# Editing an antibody Fv against a Bacteroidota cytochrome c domain protein

The starting design was an antibody Fv that sat across a stretch of helix and loop on a cytochrome c domain-containing protein from Bacteroidota.

Target: MKIRISIVILGFIMMSSCDYHVIQQEVLPPIEQDVSFSTDVVPIFSAQECTNCHDGTNPATSLNLLPEAAYNSIIGSGYADTTDAAGSVIYYYPLPTGTHFKRYTSQQAQFVFTWIEQGALDN

Starting design: VH: EVQLVQSGAEVKKPGESLKISCKASGYSFTDRAIGWVRQMPGKGLEWMGIIDPEEGLTRYSPSFQGQVTISADKSISTAYLQWSSLKASDTAMYYCARGGEIGSGFAYWGQGTLVTVSS VL: DIQMTQSPSSLSASVGDRVTITCQASQDILHFLNWYQQKPGKAPKLLIYDADNLETGVPSRFSGSGSGTDFTLTISSLQPEDIATYYCQQQRGYKPYTFGQGTKVEIK

Co-folded model of the target and the binder:
Amino acid sequence: MKIRISIVILGFIMMSSCDYHVIQQEVLPPIEQDVSFSTDVVPIFSAQECTNCHDGTNPATSLNLLPEAAYNSIIGSGYADTTDAAGSVIYYYPLPTGTHFKRYTSQQAQFVFTWIEQGALDN
Amino acid sequence: EVQLVQSGAEVKKPGESLKISCKASGYSFTDRAIGWVRQMPGKGLEWMGIIDPEEGLTRYSPSFQGQVTISADKSISTAYLQWSSLKASDTAMYYCARGGEIGSGFAYWGQGTLVTVSS
Amino acid sequence: DIQMTQSPSSLSASVGDRVTITCQASQDILHFLNWYQQKPGKAPKLLIYDADNLETGVPSRFSGSGSGTDFTLTISSLQPEDIATYYCQQQRGYKPYTFGQGTKVEIK
Repeated sequence: MKIRISIVILGFIMMSSCDYHVIQQEVLPPIEQDVSFSTDVVPIFSAQECTNCHDGTNPATSLNLLPEAAYNSIIGSGYADTTDAAGSVIYYYPLPTGTHFKRYTSQQAQFVFTWIEQGALDN
Repeated sequence: EVQLVQSGAEVKKPGESLKISCKASGYSFTDRAIGWVRQMPGKGLEWMGIIDPEEGLTRYSPSFQGQVTISADKSISTAYLQWSSLKASDTAMYYCARGGEIGSGFAYWGQGTLVTVSS
Repeated sequence: DIQMTQSPSSLSASVGDRVTITCQASQDILHFLNWYQQKPGKAPKLLIYDADNLETGVPSRFSGSGSGTDFTLTISSLQPEDIATYYCQQQRGYKPYTFGQGTKVEIK
């Protein structure tokens, strides 16, 4: 007989066991490893289609997020502030609770935030 | 065509609970956050908070944190604003809104839900 | 929180006049400032997004300018249908969004 654990705080309700958690509502655990710009952050920009507009050819923006341009463009724009990661434009503007039409997932946002906190390195 | 259609006007007494709705159509509901804006009679606009329907994440204005609950049901493309115990000062027009296709700013608005709370 | 202060709180102008409304943020909001028009009994309508970008379908007599803390909405030639209340709103993402208190525009 399989033991079933049901987790409900918001939305979907299933009643069956001792501890209940709504996974979608939980705070994500801290990222404890070094975050690489080139392998952890840059791929986010293509995965969320940020590069469809931020490709160096759109006159509405000077931000270029193509892999070879992204670091210099982010730093040159002042969009990564290592003294205030939460206030960094590259982090907060595409948050899931923002109005920008291309958005990070919460996990992706956490990688961007952590990269900035670690010094916004070109790594 | 993007549309946000809100539930109808409500007349309530202080202490009653209420849940008003905002049904979205014309786009993939979980792709965009839905915000809520209050307008008290004769007053300006106040941002209350916003929900990401994909992950259920919410962010509230400090003035509304703990005073209302914002939620969503992605199976029916609907966002909600809810009070557990209404006050007379909750009498207002309530709008839901979504960001535009480009840039920031709320480009799409529901028609509004008038909530009247009186003894 | 970032407070938004609009000036003036109301104004009257003649058809054809140039109208300017200002909005001041209590902190640097870069270019993340939007302008809305609201007519009585109607939902707000987005006019200008990100300081100076005209929303689709908005007449070209509307324009926005500014950055940092000081922003301006301009109506180059006021029309009778422009009678409304105008709001600025900041959306510098990680802080609560805030609206200005509104500017009521009337025809004299």

Residues marked HC or LC belong to the heavy or light chain, each numbered sequentially; unmarked residues are the target's. The HC loops covered the segment from Pro96 to Ser106, with HC Asp52 forming a salt bridge to Arg103. The LC leaned on helical Val89, Tyr92 and Tyr93, and both chains met at Thr99. Every structure and outcome here came from a prediction model, not an experiment.

## 1. HC L57F with LC I29V and Y94N

HC Leu57 packed against Pro96, LC Ile29 had no consistent contact, and LC Tyr94 grazed Ala86 and Tyr92. The modelled interaction got weaker. The mutant could not be placed reliably, leaving the cause unclear.

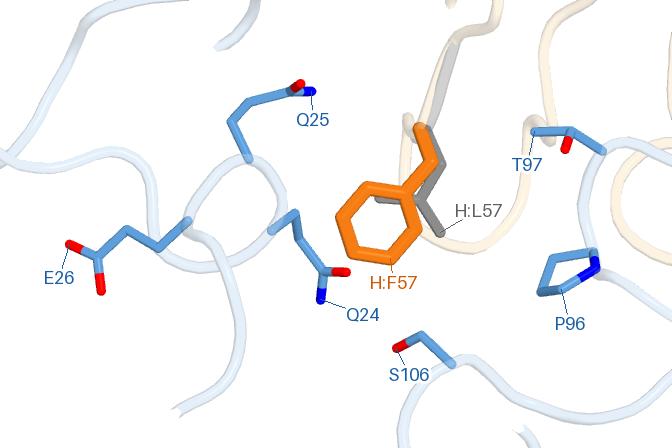
HC L57F near Gln25, Pro96 and Ser106, with the old side chain gray, the new one orange and target residues blue. Each close-up shows one of several predicted models, with close polar atoms joined by dashes; some don't hold up in repeat predictions, and the text doesn't count them.

## 2. LC H31F and F32V

LC His31 only brushed Tyr79, while LC Phe32 lay against Val89, Tyr92 and Tyr93. This mutant was a better predicted binder and became the running best. LC Phe31 packed against Tyr79, Val89 and Tyr93, and LC Val32 retained Tyr92. Nearby, LC Asp50 reached Tyr93, LC Arg92 paired with Asp84, and the HC Gly105 backbone hydrogen-bonded to Thr99. Moving the ring one position along probably covered this aromatic patch more fully.

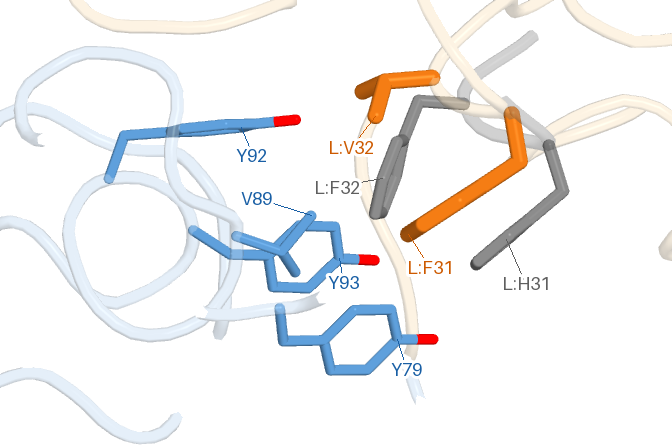
LC H31F and F32V beside Tyr79, Val89, Tyr92 and Tyr93.

## 3. HC E55P and S104A with LC G93E

HC Glu55 hydrogen-bonded to Ser106, HC Ser104 held Tyr93 through packing and a backbone bond, and LC Gly93 skimmed Ala86, Gly87 and Tyr92. The predicted effect was strongly negative, and no convincing pose emerged. Proline cannot reproduce glutamate's hydrogen bonds, one possible cause among three edits.

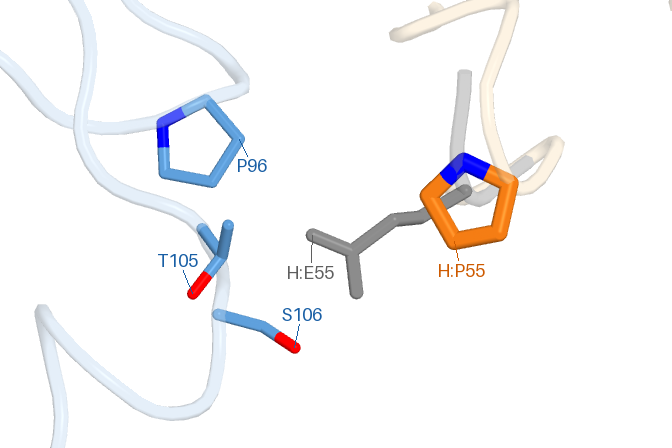
HC E55P near Pro96, Thr105 and Ser106.

## 4. HC D31Y and G99S

The HC Asp31 backbone bonded to Arg103, and HC Gly99 lay just within reach of Thr99. The pair was computed to be highly unfavorable. Without a dependable pose, lost charge near the arginine and crowding near Thr99 were only guesses.

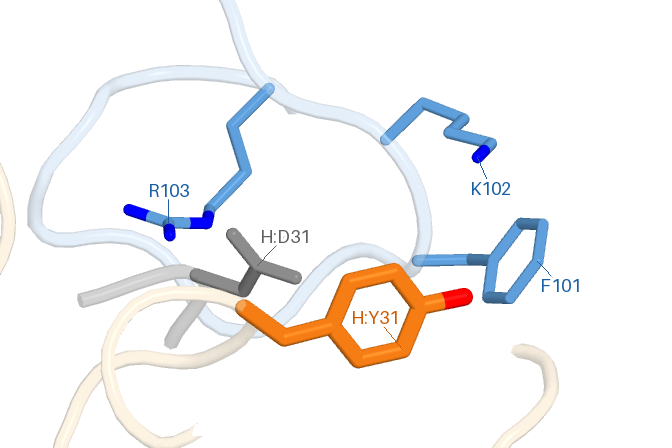
HC D31Y beside Phe101, Lys102 and Arg103.

## 5. HC I102Y, G103I and F106L

HC Ile102 had no lasting contact, HC Gly103 grazed Tyr93, Thr99 and His100, and HC Phe106 packed against Thr99. The result was a poorer predicted binder. HC Tyr102 reached Cys53 and Phe101, HC Ile103 made only glancing contacts, and HC Leu106 kept Thr99. New hydrogen bonds formed to Gln25, Tyr93 and Thr99, but HC Arg59 lost its bonds to Thr97 and HC Ser104 its backbone bond to Tyr93. Those losses may have outweighed the gains.

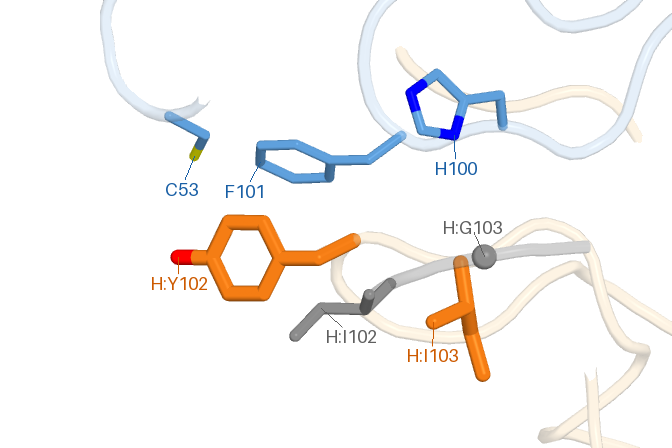
HC G103I and I102Y near Cys53, His100 and Phe101.

## 6. HC A33Y and G103I

HC Ala33 rested against Thr97, and HC Gly103 lightly touched Tyr93, Thr99 and His100. The modelled interaction became much weaker, with no trustworthy pose. A tyrosine may not fit where a methyl group already reached the target, although G103I was also in mutant 5 and could share the blame.

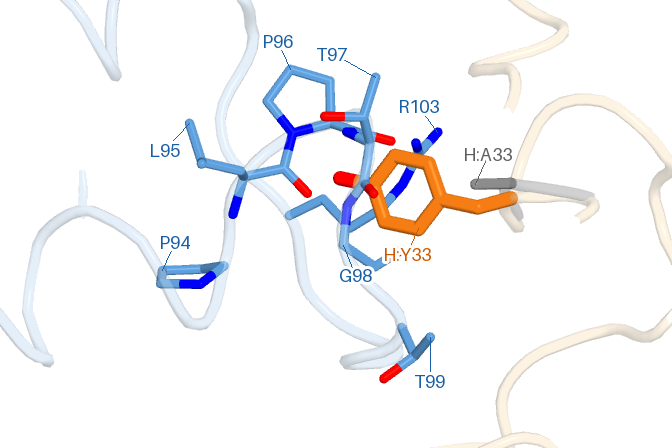
HC A33Y against the target segment from Pro94 to Thr99, with Arg103.

## 7. HC I102R and LC Y97W

HC Ile102 lacked a steady partner, and LC Tyr97 only skirted Thr97, Gly98 and Thr99. The predicted effect was positive, and both edits joined the running best. LC Trp97 packed against Gly98 and Thr99, and the HC Gly103 backbone gained bonds to Tyr93 and His100. The larger ring plausibly filled a gap over the loop. HC Arg102 found no regular contact, though an indirect contribution remained possible.

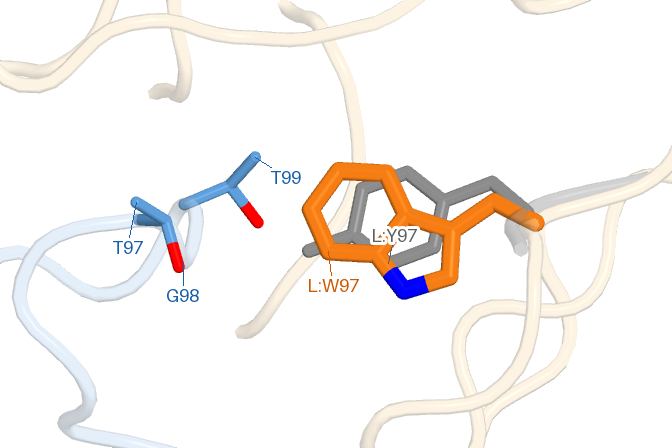
LC Y97W beside Thr97, Gly98 and Thr99.

## 8. HC R59S and LC Y94M

HC Arg59 bonded to the Thr97 backbone, and LC Tyr94 now packed against Ala86. The modelled interaction was essentially unchanged, so neither edit was kept. HC Ser59 scarcely reached Thr97, whereas LC Met94 spread over Ala86, Tyr91 and Leu95. Added packing may have offset the lost bond, or neither mattered much.

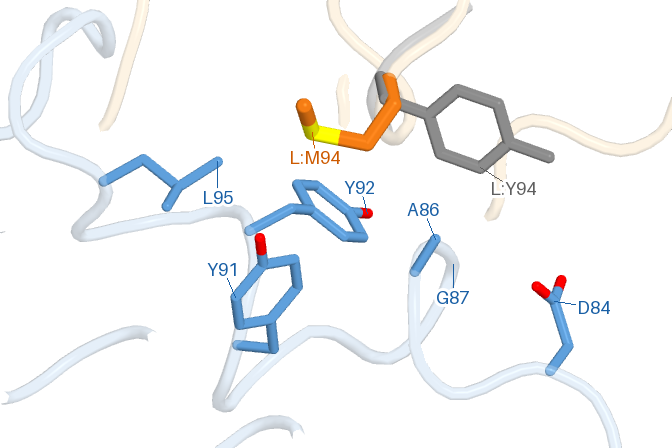
LC Y94M near Ala86, Tyr91 and Leu95.

## 9. LC D50E, R92I and G93L

LC Asp50 bonded to and packed against Tyr93. LC Arg92 paired with Asp84, bonded to the Gly87 backbone and lay against Tyr92, while LC Gly93 brushed Ala86 and Tyr92. This was a far poorer predicted binder. LC Glu50 kept the hydrogen bond and LC Leu93 packed against Tyr92, Leu95 and Gly98, but LC Ile92 merely grazed Tyr92. Both HC Gly103 bonds disappeared, as did LC Phe31's contact with Tyr93. Hydrophobic bulk apparently could not replace the polar network.

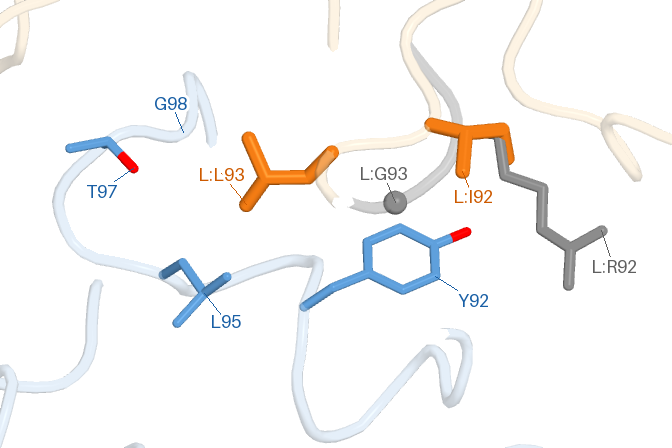
LC G93L and R92I near Tyr92, Leu95, Thr97 and Gly98.

## 10. HC D31I and G99A

HC Asp31 offered its backbone to Arg103, and HC Gly99 just reached Thr99. Together the edits were computed to be very unfavorable. HC Ile31 preserved the backbone bond and HC Ala99 packed against Thr99, yet HC Arg32 lost a bond to the Thr99 backbone, HC Ala33 left Thr97, and HC Glu55 stopped packing against Ser106. Even a methyl may have wedged the surfaces apart, though removing a charge near Arg103 could also have mattered.

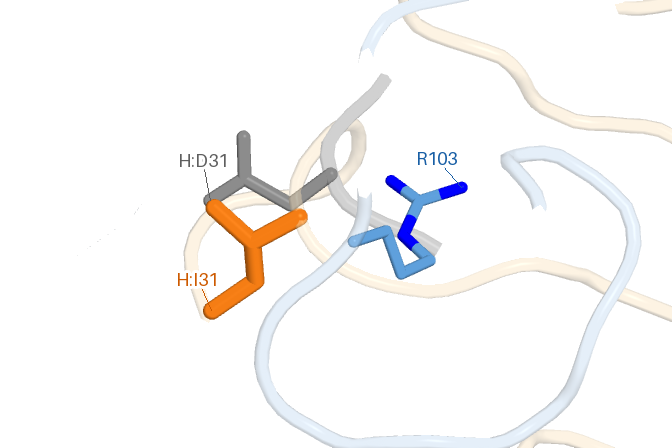
HC D31I beside Arg103.

## 11. HC D52F and G99L

HC Asp52 packed against Pro96 and formed the Arg103 salt bridge; HC Gly99 sat close to Thr99. The predicted effect was severely negative, and the placement was uncertain. Phenylalanine cannot pair with arginine, and leucine would worsen any crowding at Thr99, so either edit could have been responsible.

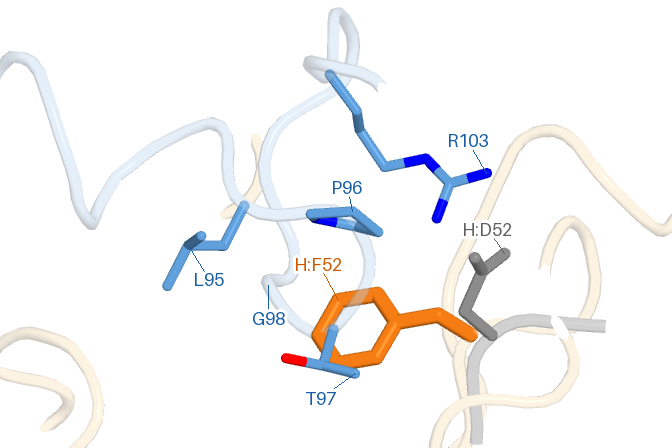
HC D52F near Pro96, Thr97 and Arg103.

## 12. HC L57Y and S104P

HC Leu57 covered Pro96, and HC Ser104 packed against Tyr93 and bonded to it through the backbone. The modelled interaction weakened. HC Tyr57 traded Pro96 for Gln25, Glu26 and a hydrogen bond to Ser106. HC Pro104 kept the packing but not the bond, and both HC Gly103 bonds went too. Proline, restrictive and lacking an amide hydrogen, may have disturbed the loop, although mutant 1 had also fared worse with a ring at HC position 57.

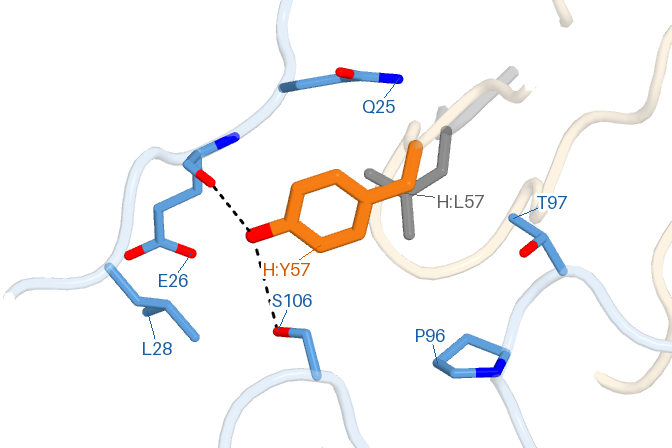
HC L57Y near Gln25, Glu26, Pro96 and Ser106.

## 13. HC R32K and E55R with LC Y94V

HC Arg32 bonded to the Thr99 backbone and packed against Phe101, HC Glu55 held Ser106, and LC Tyr94 rested on Ala86. The combination was computed to be unfavorable, and the pose shifted. HC Lys32 kept only Phe101, LC Val94 made faint contacts, and HC Gly103 released His100. HC Arg55 packed against Pro96 close to Arg103, so charge repulsion probably compounded the lost bonds.

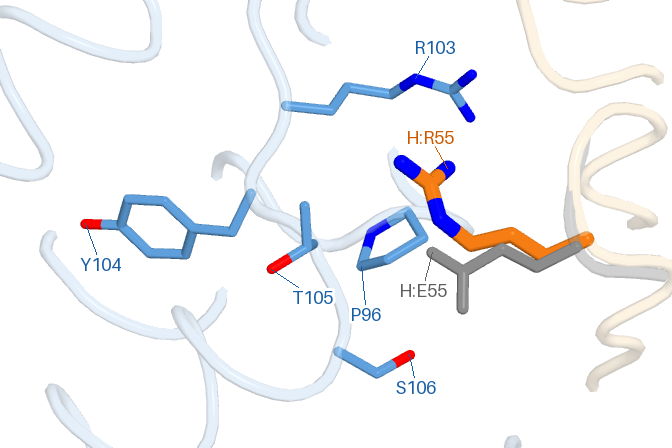
HC E55R near Pro96, Arg103 and Ser106.

## 14. HC E101N with LC L30H and Y94N

HC Glu101 grazed Phe101, LC Leu30 brushed Val89 and Tyr92, and LC Tyr94 packed against Ala86. The modelled interaction got stronger, and all three edits entered the running best. LC His30 packed against Val89 and Tyr92 and hydrogen-bonded to the latter, while both asparagines made only slight contact. HC Thr58 bonded to Gln25 and LC Gln91 packed against Thr99, though LC Arg92 let go of Gly87. Histidine's polar ring seemed the likeliest contributor, since Y94N had also been in the weaker mutant 1.

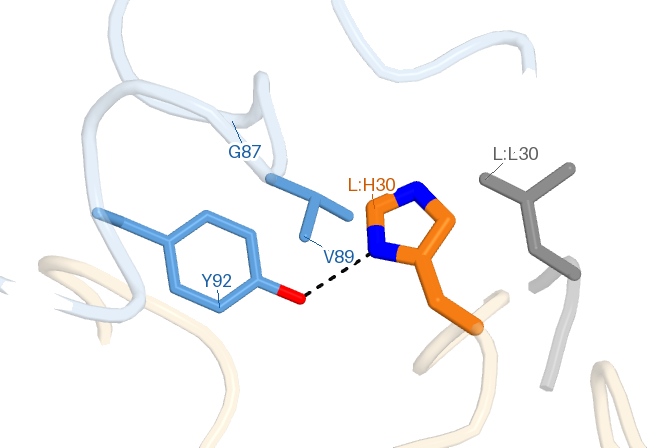
LC L30H beside Gly87, Val89 and Tyr92.

## 15. HC R59Y and G99S

HC Arg59 bonded to the backbone and side chain of Thr97, and HC Gly99 lightly met Thr99. The predicted effect was negative. HC Tyr59 only packed against Thr97. HC Ser99 gained packing and a hydrogen bond at Thr99, but HC Ala33 lost Thr97 and HC Thr58 lost Gln25. The resemblance to mutant 10 suggested that a side chain at HC position 99 displaced neighboring contacts.

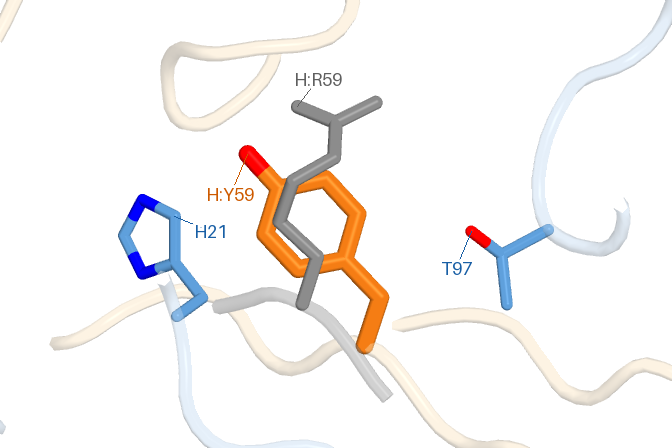
HC R59Y near His21 and Thr97.

## What the predictions favored

Mutant 14 was the best overall, a far better predicted binder than the start, with a confidently modelled interface. It carried HC E101N and I102R with LC L30H, H31F, F32V, Y94N and Y97W.

Final design: VH: EVQLVQSGAEVKKPGESLKISCKASGYSFTDRAIGWVRQMPGKGLEWMGIIDPEEGLTRYSPSFQGQVTISADKSISTAYLQWSSLKASDTAMYYCARGGNRGSGFAYWGQGTLVTVSS VL: DIQMTQSPSSLSASVGDRVTITCQASQDIHFVLNWYQQKPGKAPKLLIYDADNLETGVPSRFSGSGSGTDFTLTISSLQPEDIATYYCQQQRGNKPWTFGQGTKVEIK

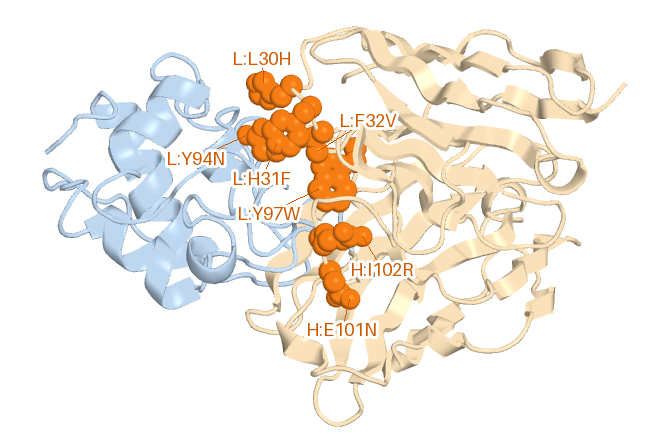
The final complex, with the target pale blue, the binder pale orange and side chains that differ from the start as orange spheres.

No edit was tested alone, so each preference was an inference. The predictions favored rings against the patch of Tyr79, Val89, Tyr92 and Tyr93: a polar LC His30 and a hydrophobic LC Phe31, beside a smaller LC Val32. Over Gly98 and Thr99 they favored the broad LC Trp97.

Around this packing, the better designs kept complementary polar partners: HC Asp52 for Arg103, HC Glu55 for Ser106, LC Asp50 for Tyr93 and LC Arg92 for Asp84. They also kept HC Asp31 near Arg103, HC Leu57 on Pro96 and small residues at HC Ala33, Gly99, Gly103 and Ser104, where the binder closely approached the target. LC position 94 appeared more tolerant.

The predictions argued against positive charge beside Arg103, hydrophobic replacements for salt-bridging residues, and proline at hydrogen-bonding positions. Most consistently, every mutant that added a side chain at HC Gly99 fared worse, even when it gained contacts with Thr99.